# Gripping a greasy, aromatic loop surface on a glutathione peroxidase

What does a small helical protein need in order to hold a patch made mostly of loops? The target is glutathione peroxidase from Ureaplasma, a member of a family of enzymes that break down peroxides. The patch mixes exposed aromatic rings and a methionine with glycines, a polar tyrosine and several lysines. A binder has to cover the greasy parts with greasy side chains, yet still satisfy the polar groups around them.

Everything below, structures and outcomes alike, is the output of a structure prediction model; no experiment has tested any of it.

Target sequence: MERLNMKLSDYPVLDIDKKLFNWSKVKNKLVLIVNVASKCGYAKQYEQLEYLYKKYKNKGFIIVAFPCRQFMFQEFDDNNKIKEFCSTKYNVTFPIMDLTNVVGSNISPLYKQLITEYPWSPKAKAVKWNFEKFFVKNDEIIGRFESKCEPNDLEEFIKNNL

Starting binder sequence: GVEDFYREVDSHTSDPEIRRLYRELLTLLVELYFPDGNENDEEGQEQLRGAVQQALEQTDEQSEENIAIFRYILQ

The predicted pose of the binder on its target:
């Protein structure tokens, strides 16, 4: 049994327009799953995420971003405001999902699977802040990086796992 | 230092119940941003400063929710 199992299509999610996201778009790709927040001090990471996405999207890389308000309410409560912020300030072109809970008793099933399969340690599983990074390839979680890890510092990891 | 943030929280209100609420949140944020105890870390202090400013602008209900989230994470 794989400890790191992550078949994404088992976890239905809605995109920012509240339409069912088509996981076939990520098939055979390296997938970066990241929880995001527009008002976070780390929101500047959007710029680096978009740079990496544009550079590697045609080589089998995709980013799927999950807006979350759970860490100090640092995200808008309106998907239209999130969408406008991401497009106008950072020109984001990668998929952005519906507002999502990533921690606590109402955690999304997708995030529950991520943290269960790839904890920080046996006793520390939870997403702890905005902009945590999970990498998924071939139905396996292959990496997890903390919020302060700058996306550009992950470029070699991305290149080596395309 | 971190003591300055506790002083700022205390000076924001005279209500002892609200002071206790903000002190609890601040203590959880300190544990989150300084997990190895190095409170001189510049990035941690910058994150804490931003979080404190936001906390003082939020409702008591939002502060209670923040506390519940961070307690969950740090257990």
């Amino acid at each position: 049994m794989e400890r790191l199992n992550m078949k994404l299509s088992d976890y239905p999610v809605l995109d920012i327009d509240k339409k069912l996201f088509n996981w076939s778009k990520v098939k055979n790709k390296l997938v970066l799953i990241v929880n995001v927040a527009s008002k976070c001090g780390y929101a500047k990471q959007y710029e680096q995420l978009e740079y990496l996405y544009k550079k590697y999207k045609n080589k089998g890389f995709i980013i799927v971003a999950f807006p979350c308000r759970q860490f100090m309410f640092q995200e808008f409560d309106d998907n239209n405001k999130i969408k406008e912020f991401c497009s106008t300030k950072y020109n984001v072109t990668f998929p952005i999902m519906d507002l999502t809970n990533v921690v606590g008793s109402n955690i999304s099933p997708l995030y529950k699977q991520l943290i269960t399969e790839y904890p920080w340690s046996p006793k520390a599983k939870a997403v702890k802040w905005n902009f945590e990074k999970f990498f998924v390839k071939n139905d396996e979680i292959i990496g997890r990086f903390e919020s302060k890890c700058e996306p550009n510092d992950l470029e070699e990891f991305i290149k080596n796992n395309l | 230092g971190v003591e300055d943030f506790y002083r700022e929280v205390d000076s924001h209100t005279s209500d002892p119940e609200i002071r206790r609420l903000y002190r609890e949140l601040l203590t959880l944020l300190v544990e989150l941003y300084f997990p190895d105890g190095n409170e001189n870390d510049e990035e941690g202090q910058e994150q804490l400063r931003g979080a404190v400013q936001q906390a003082l602008e939020q409702t008591d209900e939002q502060s209670e929710e923040n506390i519940a989230i961070f307690r969950y994470i740090l257990q």

Where does the starting binder touch the target? Its helix 2 lays Leu25 and Leu29 on the target's Met72, and Leu32 and Tyr33 on the target's Trp129. From helix 3, Glu43 hydrogen-bonds to the target's Tyr42, and Gln47 packs against that same tyrosine. Gln58, in a loop, hydrogen-bonds to the backbone of Met72. Helix 4 supplies the rest: Gln62, Glu65, Asn66, Ile69, Phe70, Tyr72 and Ile73 run along the target's loops from Gln70 to Phe73 and on to Val103, Gly104, Lys128 and Trp129. This design is the first incumbent, and each mutant is compared with the incumbent of its moment.

## N66Q

Binder residue Asn66 sits in helix 4 and packs against Met72 and Phe73 of the target. Glutamine carries the same amide on a side chain one carbon longer. Suppose N66Q were introduced into the binder. What would happen to its binding?

It would probably weaken, and by a large margin in the prediction, so the incumbent stays. The model finds no placement of this mutant that it trusts, which leaves no new contacts to read. Since the amide is unchanged, the likely culprit is the extra length, which may not fit against the target's Met72 and Phe73.

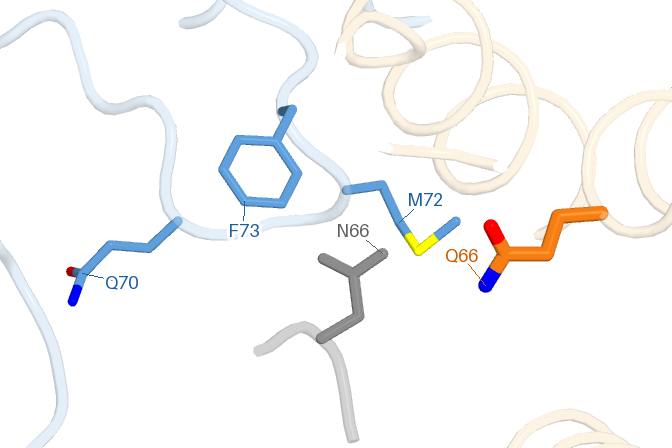
Close-up of N66Q laid onto the earlier design's pose, with the old side chain in gray, the new one in orange and target residues Gln70, Met72 and Phe73 in blue. Dashes in these pictures mark polar contacts in a single prediction; some don't hold up in repeat predictions, and the text doesn't count them.

## A51R

Ala51 is in the binder's helix 3, where its small methyl group only just reaches the target's Met72. Arginine puts a long, positively charged chain there. How does A51R look for binding?

Poor; the predicted binding deteriorates severely, and the incumbent is kept. Again the model cannot settle on a reliable arrangement, so what Arg51 would touch is unknown. A plausible reason is bulk: a spot filled by a methyl group may have no room for so long a side chain.

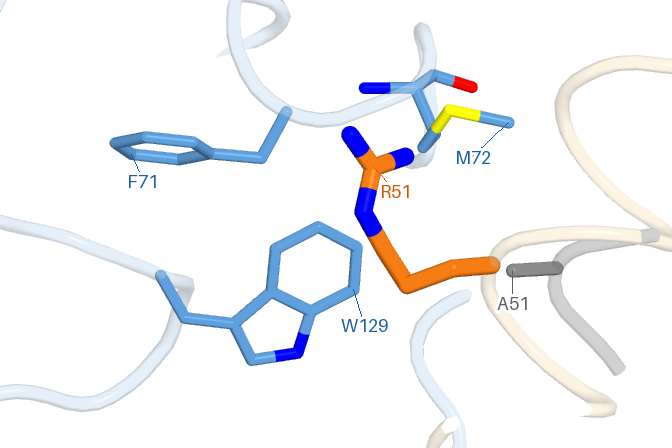
Close-up of A51R laid onto the earlier design's pose, with target residues Phe71, Met72 and Trp129.

## Y72L

Tyr72, in the binder's helix 4, packs against Val103 and Gly104 of the target. Leucine is still greasy, but it has neither the aromatic ring nor the hydroxyl. Does Y72L strengthen how the binder holds onto the target?

No, binding is predicted to get much weaker, and the incumbent stands. The mutant has no dependable predicted pose. Greasiness alone appears not to be enough here; something specific to tyrosine, its ring or its hydroxyl, probably matters, though this mutation removes both and cannot say which.

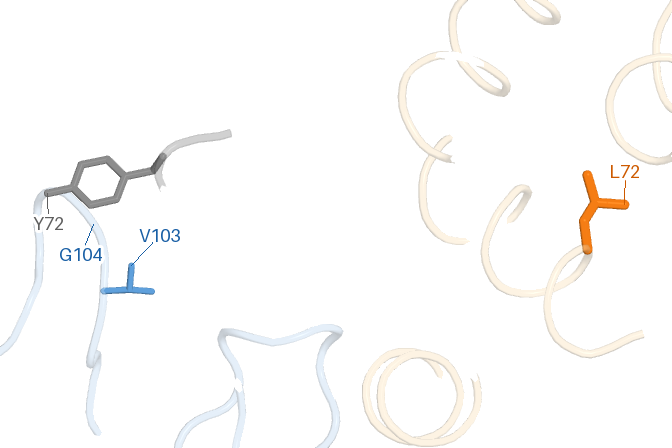
Close-up of Y72L laid onto the earlier design's pose, with target residues Val103 and Gly104.

## I73H

Next door in helix 4, the binder's Ile73 packs against the target's Phe71, Val103 and Lys128. Histidine swaps its branched hydrocarbon for a polar ring. Is the interaction with the target likely to be reinforced by I73H?

No, likely undermined, and heavily so; the incumbent remains in place. The model offers no trustworthy position for His73. The simplest inference is a mismatch of polarity, with a polar ring replacing a greasy side chain beside the target's Phe71 and Val103.

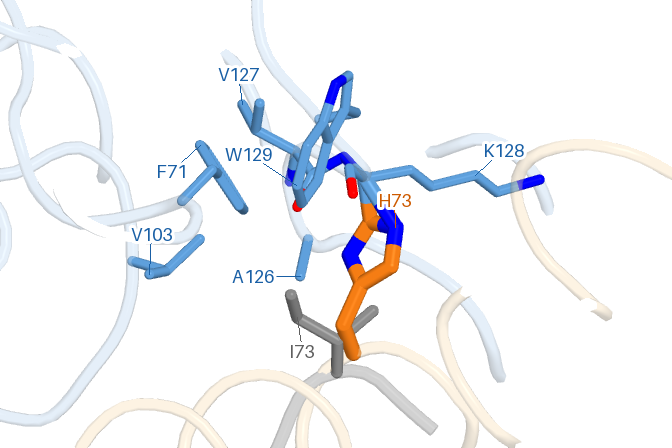
Close-up of I73H, with target residues Phe71, Val103, Ala126, Val127, Lys128 and Trp129.

## E43D

Glu43 lies in the binder's helix 3 and hydrogen-bonds to the target's Tyr42. Aspartate keeps the negative charge but shortens the side chain by one carbon. Does the E43D variant bind the target less well than the running best?

No, it binds far better in the prediction, and it becomes the new incumbent. Asp43 keeps the hydrogen bond to Tyr42 and now packs against that residue too. Elsewhere, the binder's Gln54 gains a hydrogen bond to the backbone of the target's Lys39, while Ile69 gives up its contact with Gln70. The shorter acid may simply sit closer to Tyr42, but these modest changes do not fully explain so large a gain.

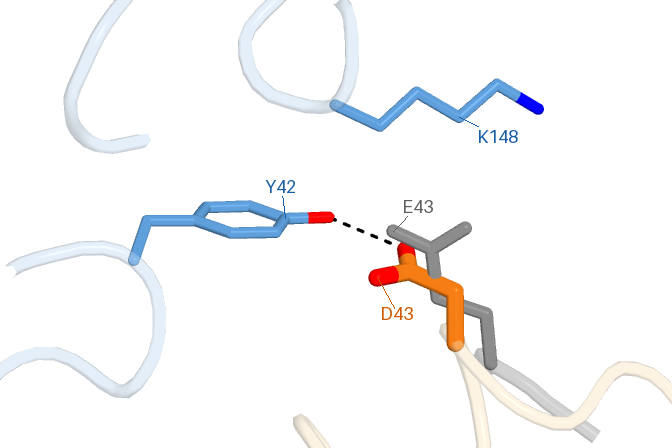
Close-up of E43D, with target residues Tyr42 and Lys148.

## N66Q beside Asp43

With Asp43 in place, the binder's Asn66 does more than before: it packs against the target's Met72 and Phe73 and also hydrogen-bonds to the backbone of Met72. Suppose N66Q were introduced into this binder. What would happen to its binding?

It would probably weaken, once more by a large margin, and the incumbent is unchanged. No pose emerges with any confidence, so the fate of the hydrogen bond cannot be read directly. The same inference holds as before: glutamine has the right chemistry at its tip, but its added length probably places that tip badly.

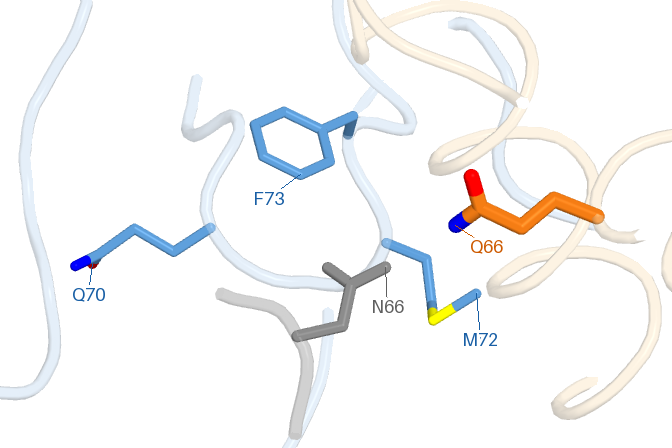
Close-up of N66Q laid onto the earlier design's pose, with target residues Gln70, Met72 and Phe73.

## Y72F

The binder's Tyr72 still packs against the target's Val103 and Gly104. Phenylalanine keeps the ring and drops only the hydroxyl, a finer cut than leucine made. How does Y72F look for binding?

Poor; binding is predicted to deteriorate greatly, and the incumbent holds its place. The model reaches no firm pose for this mutant. Because the ring is preserved, the hydroxyl itself seems to be important. Yet no hydrogen bond from Tyr72 to the target appears in the incumbent, so the contacts do not show why.

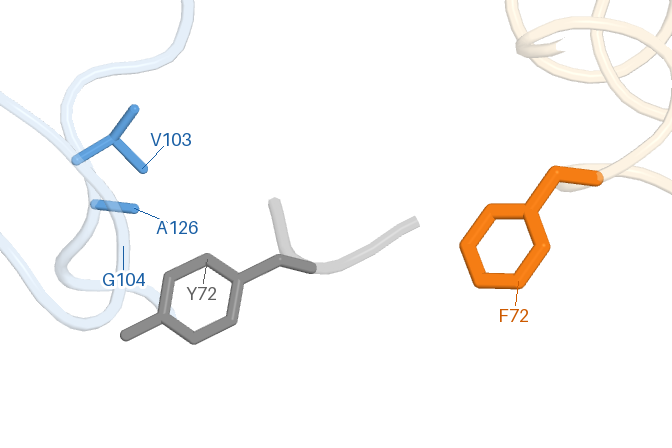
Close-up of Y72F laid onto the earlier design's pose, with target residues Val103, Gly104 and Ala126.

## A51V

In the current incumbent, the binder's Ala51 packs against the target's Met72. Valine adds only a little greasy bulk, far less than arginine, and no charge. Does A51V strengthen how the binder holds onto the target?

No, binding gets much weaker in the prediction, and the incumbent is retained. Val51 does pick up contacts, packing against the target's Phe71, Met72 and Trp129. But the whole binder shifts, and on helix 3 Asp43 loses both its hydrogen bond to Tyr42 and its packing there, while Gln54 loses its hydrogen bond to the backbone of Lys39. The added bulk probably pushes the helix out of its preferred position, so a local gain comes at a wider cost.

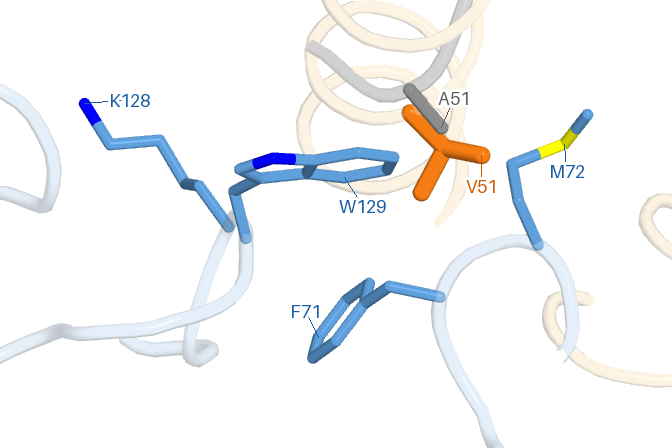
Close-up of A51V with the old binder laid onto the new pose, showing target residues Phe71, Met72, Lys128 and Trp129.

## Y33F

Tyr33, in the binder's helix 2, packs against the target's Trp129. The mutation to phenylalanine leaves the ring and removes the hydroxyl. Is the interaction with the target likely to be reinforced by Y33F?

Yes, likely reinforced: the predicted improvement is plain, though smaller than that from E43D, and this mutant becomes the incumbent. Phe33 still packs against Trp129. The binder's Gln47 now also reaches the target's Gly41, and Gln54 packs against Met72 after losing its contacts with Lys39 and Gln74. One likely reason is that a fully greasy ring suits the tryptophan, with no hydroxyl that needs a polar partner.

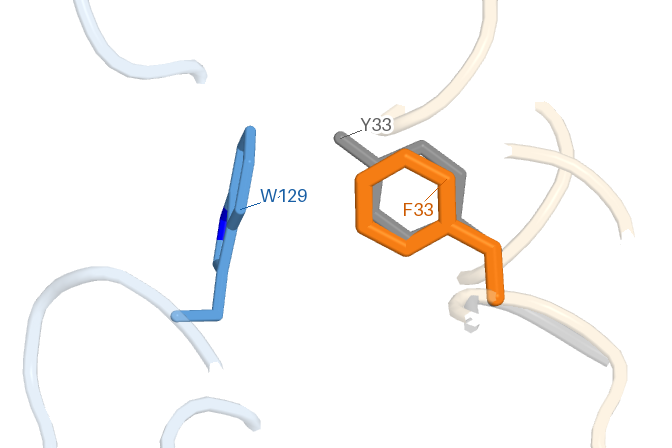
Close-up of Y33F, with target residue Trp129.

## Y72P

In the new incumbent, the binder's Tyr72 packs against the target's Val103. Proline would replace the aromatic side chain with a small ring tied back to the backbone, inside helix 4. Does the Y72P variant bind the target less well than the running best?

Yes, far less well by prediction, and the incumbent stays. No credible pose is found. Proline is a poor fit within most helices, so this mutation probably disturbs the helix as well as removing the tyrosine.

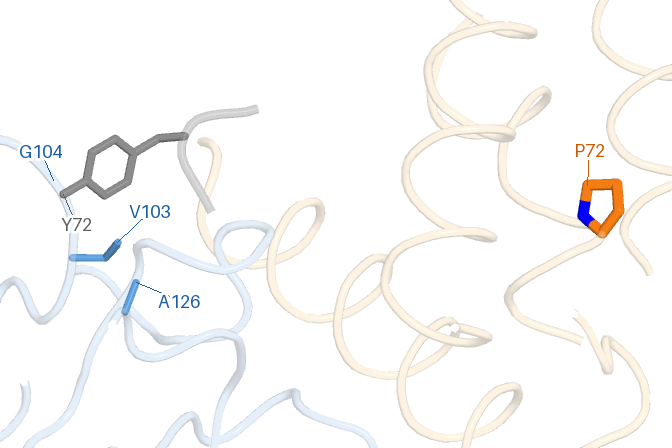
Close-up of Y72P laid onto the earlier design's pose, with target residues Val103, Gly104 and Ala126.

## I73V

The binder's Ile73 packs against the target's Phe71, Val103 and Lys128. Valine is one carbon smaller but equally greasy and still branched. Suppose I73V were introduced into the binder. What would happen to its binding?

Probably little change at all, so the incumbent is not replaced. Val73 packs against the target's Ala126 and Lys128 instead, and the binder's Ile69 takes up a contact with Phe71. That neighbor may make up for the lost reach, and the result fits the idea that this position asks mainly for a greasy side chain.

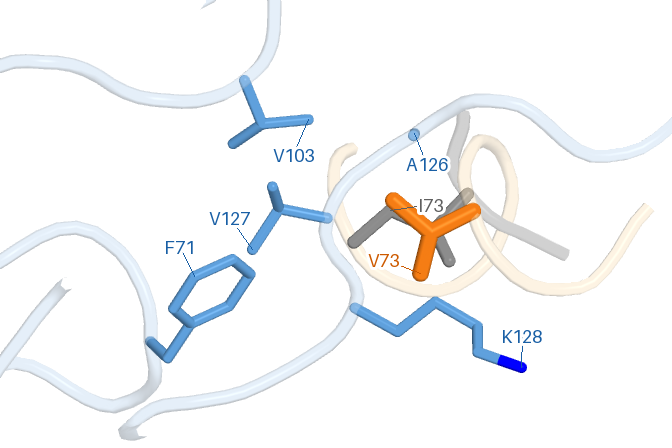
Close-up of I73V, with target residues Phe71, Val103, Ala126, Val127 and Lys128.

## F70N

Phe70 is at the heart of the binder's helix 4 contacts, packing against the target's Phe71, Met72 and Trp129. Asparagine is smaller and polar. How does F70N look for binding?

Poor; the predicted loss is large, and the incumbent is kept. Asn70 retains only a marginal touch on Met72, and the binder's Gln54 loses its packing on that residue as well. A small polar side chain likely cannot replace a broad aromatic ring among such greasy neighbors.

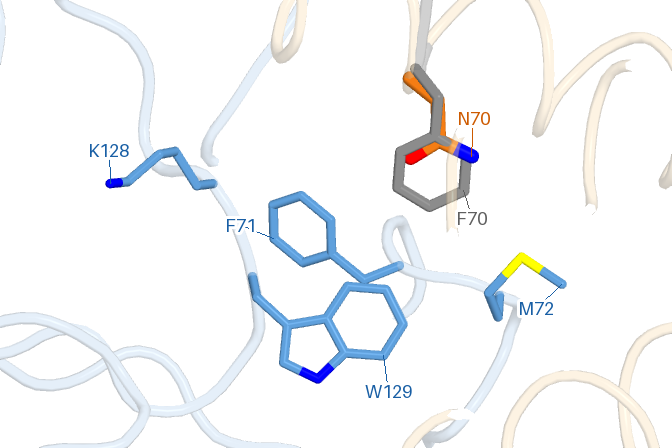
Close-up of F70N, with target residues Phe71, Met72, Lys128 and Trp129.

## Y72F beside Phe33

The loss of the Tyr72 hydroxyl can now be examined in the incumbent that carries both Asp43 and Phe33, where the binder's Tyr72 packs against the target's Val103. Does Y72F strengthen how the binder holds onto the target?

No, binding is again predicted to get much weaker, and the incumbent stands. This time Phe72 ends up with no lasting contact with the target at all. The hydroxyl therefore seems to matter in both backgrounds, perhaps through its polarity, although its exact role remains unexplained.

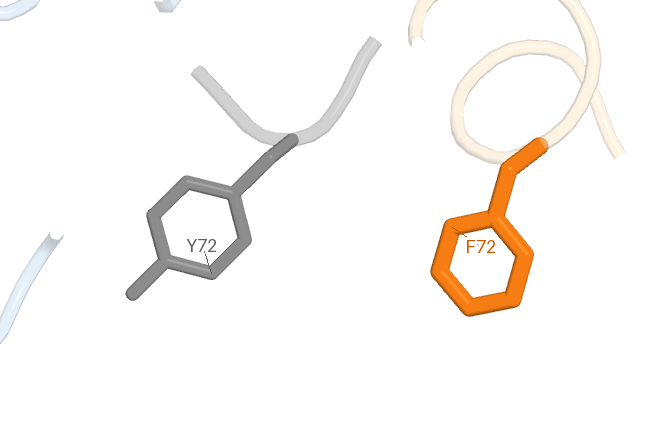
Close-up of Y72F with the old binder laid onto the new pose, where no target residue lies close enough to be drawn.

## Q62A

Gln62, at the binder's helix 4, packs against the target's Phe73. Alanine trims away the whole amide arm. Is the interaction with the target likely to be reinforced by Q62A?

No, likely left as is, and the incumbent carries on. Ala62 still packs against Phe73, and the binder's Gln47 gains a hydrogen bond to the target's Trp129. The amide of Gln62 makes no recorded hydrogen bond to the target, which may be why its removal costs so little.

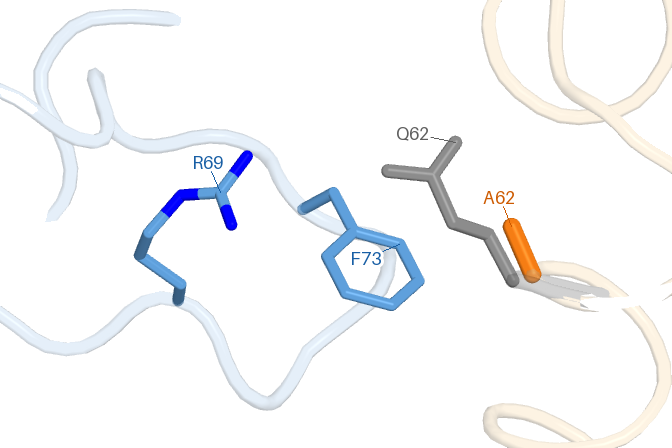
Close-up of Q62A, with target residues Arg69 and Phe73.

## Q47E

Gln47, in the binder's helix 3, packs against the target's Gly41 and Tyr42. Glutamate has nearly the same size and shape but brings a negative charge. Does the Q47E variant bind the target less well than the running best?

No, just as well in the prediction, which is not enough to displace the incumbent. Glu47 keeps the packing and adds hydrogen bonds to the backbone of Gly41 and Tyr42 and to Trp129. Meanwhile the binder's Asp43 loses its hydrogen bond to Tyr42 and its packing there. The gains and losses may roughly cancel, perhaps because two nearby acids repel each other.

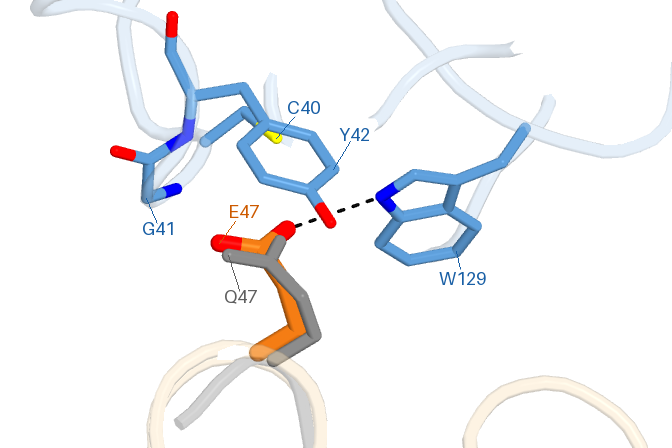
Close-up of Q47E, with target residues Cys40, Gly41, Tyr42 and Trp129.

## Q47N

At the same position, asparagine keeps the amide of Gln47 but shortens the arm that packs against the target's Gly41 and Tyr42. Suppose Q47N were introduced into the binder. What would happen to its binding?

It would probably weaken, and badly, so the incumbent remains. The model gives no pose worth reading. Glutamate, of similar length to glutamine, is tolerated here, which suggests that reach matters more than charge.

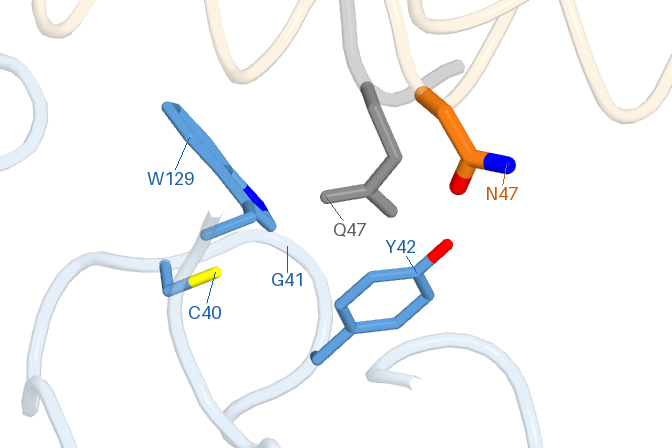
Close-up of Q47N laid onto the earlier design's pose, with target residues Cys40, Gly41, Tyr42 and Trp129.

## D43K

The binder's Asp43 hydrogen-bonds to the target's Tyr42 and packs against it. Lysine reverses the charge and lengthens the side chain. How does D43K look for binding?

Unremarkable, with predicted binding unchanged, and the incumbent is kept. Lys43 finds different partners: a hydrogen bond to the backbone of the target's Lys148 and a salt bridge with the target's Glu150. The binder's Gln47 also gains a hydrogen bond to Trp129. A positive charge paired with Glu150 may compensate for the lost contacts with Tyr42.

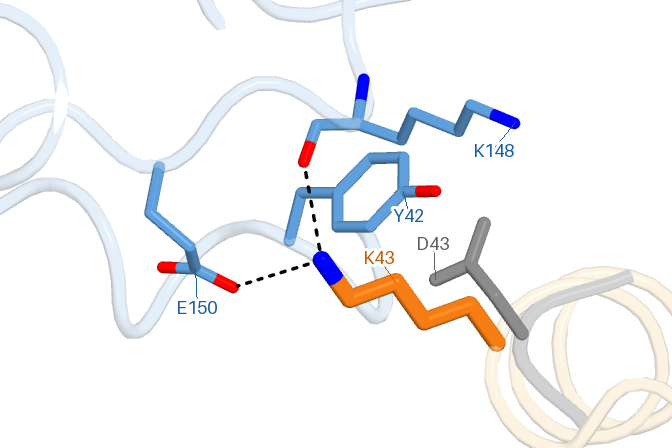
Close-up of D43K, with target residues Tyr42, Lys148 and Glu150.

## The design that comes out ahead

Which design is best overall? It is the last incumbent, the starting binder carrying E43D/Y33F, and it is predicted to bind far better than the start.

Final binder sequence: GVEDFYREVDSHTSDPEIRRLYRELLTLLVELFFPDGNENDEDGQEQLRGAVQQALEQTDEQSEENIAIFRYILQ

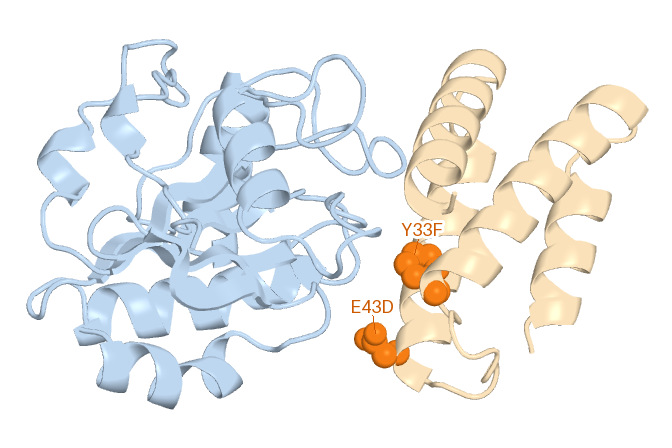
The whole final complex, with the target in pale blue, the binder in pale orange and the side chains that differ from the start as orange spheres.

## What does this target want from a binder?

The predictions favor a greasy core on helix 4. Phe70 covers the target's Phe71, Met72 and Trp129, and a small polar replacement fails. Position 73 accepts isoleucine or valine but not histidine, so a branched, greasy side chain is the safer choice. Position 72 should stay tyrosine: leucine, phenylalanine and proline all fare far worse, for reasons the contacts only partly reveal.

Facing Trp129 from helix 2, position 33 favors a plain aromatic ring, with phenylalanine ahead of tyrosine. Leu25, Leu29 and Leu32 also cover Met72 and Trp129, but no mutation tests them.

Where does fit matter most? Position 66 favors asparagine over the longer glutamine, and position 51 favors alanine, since both valine and arginine do badly. Position 47 favors the length of glutamine or glutamate over the shorter asparagine.

Where is there freedom? Position 62 tolerates alanine. Position 43 favors aspartate over glutamate, yet lysine does about as well as aspartate by turning to other partners, so a negative charge is not essential there.

What is best avoided, then, is added bulk at positions 51 and 66, polar side chains at 70 and 73, and any of the tested changes to Tyr72.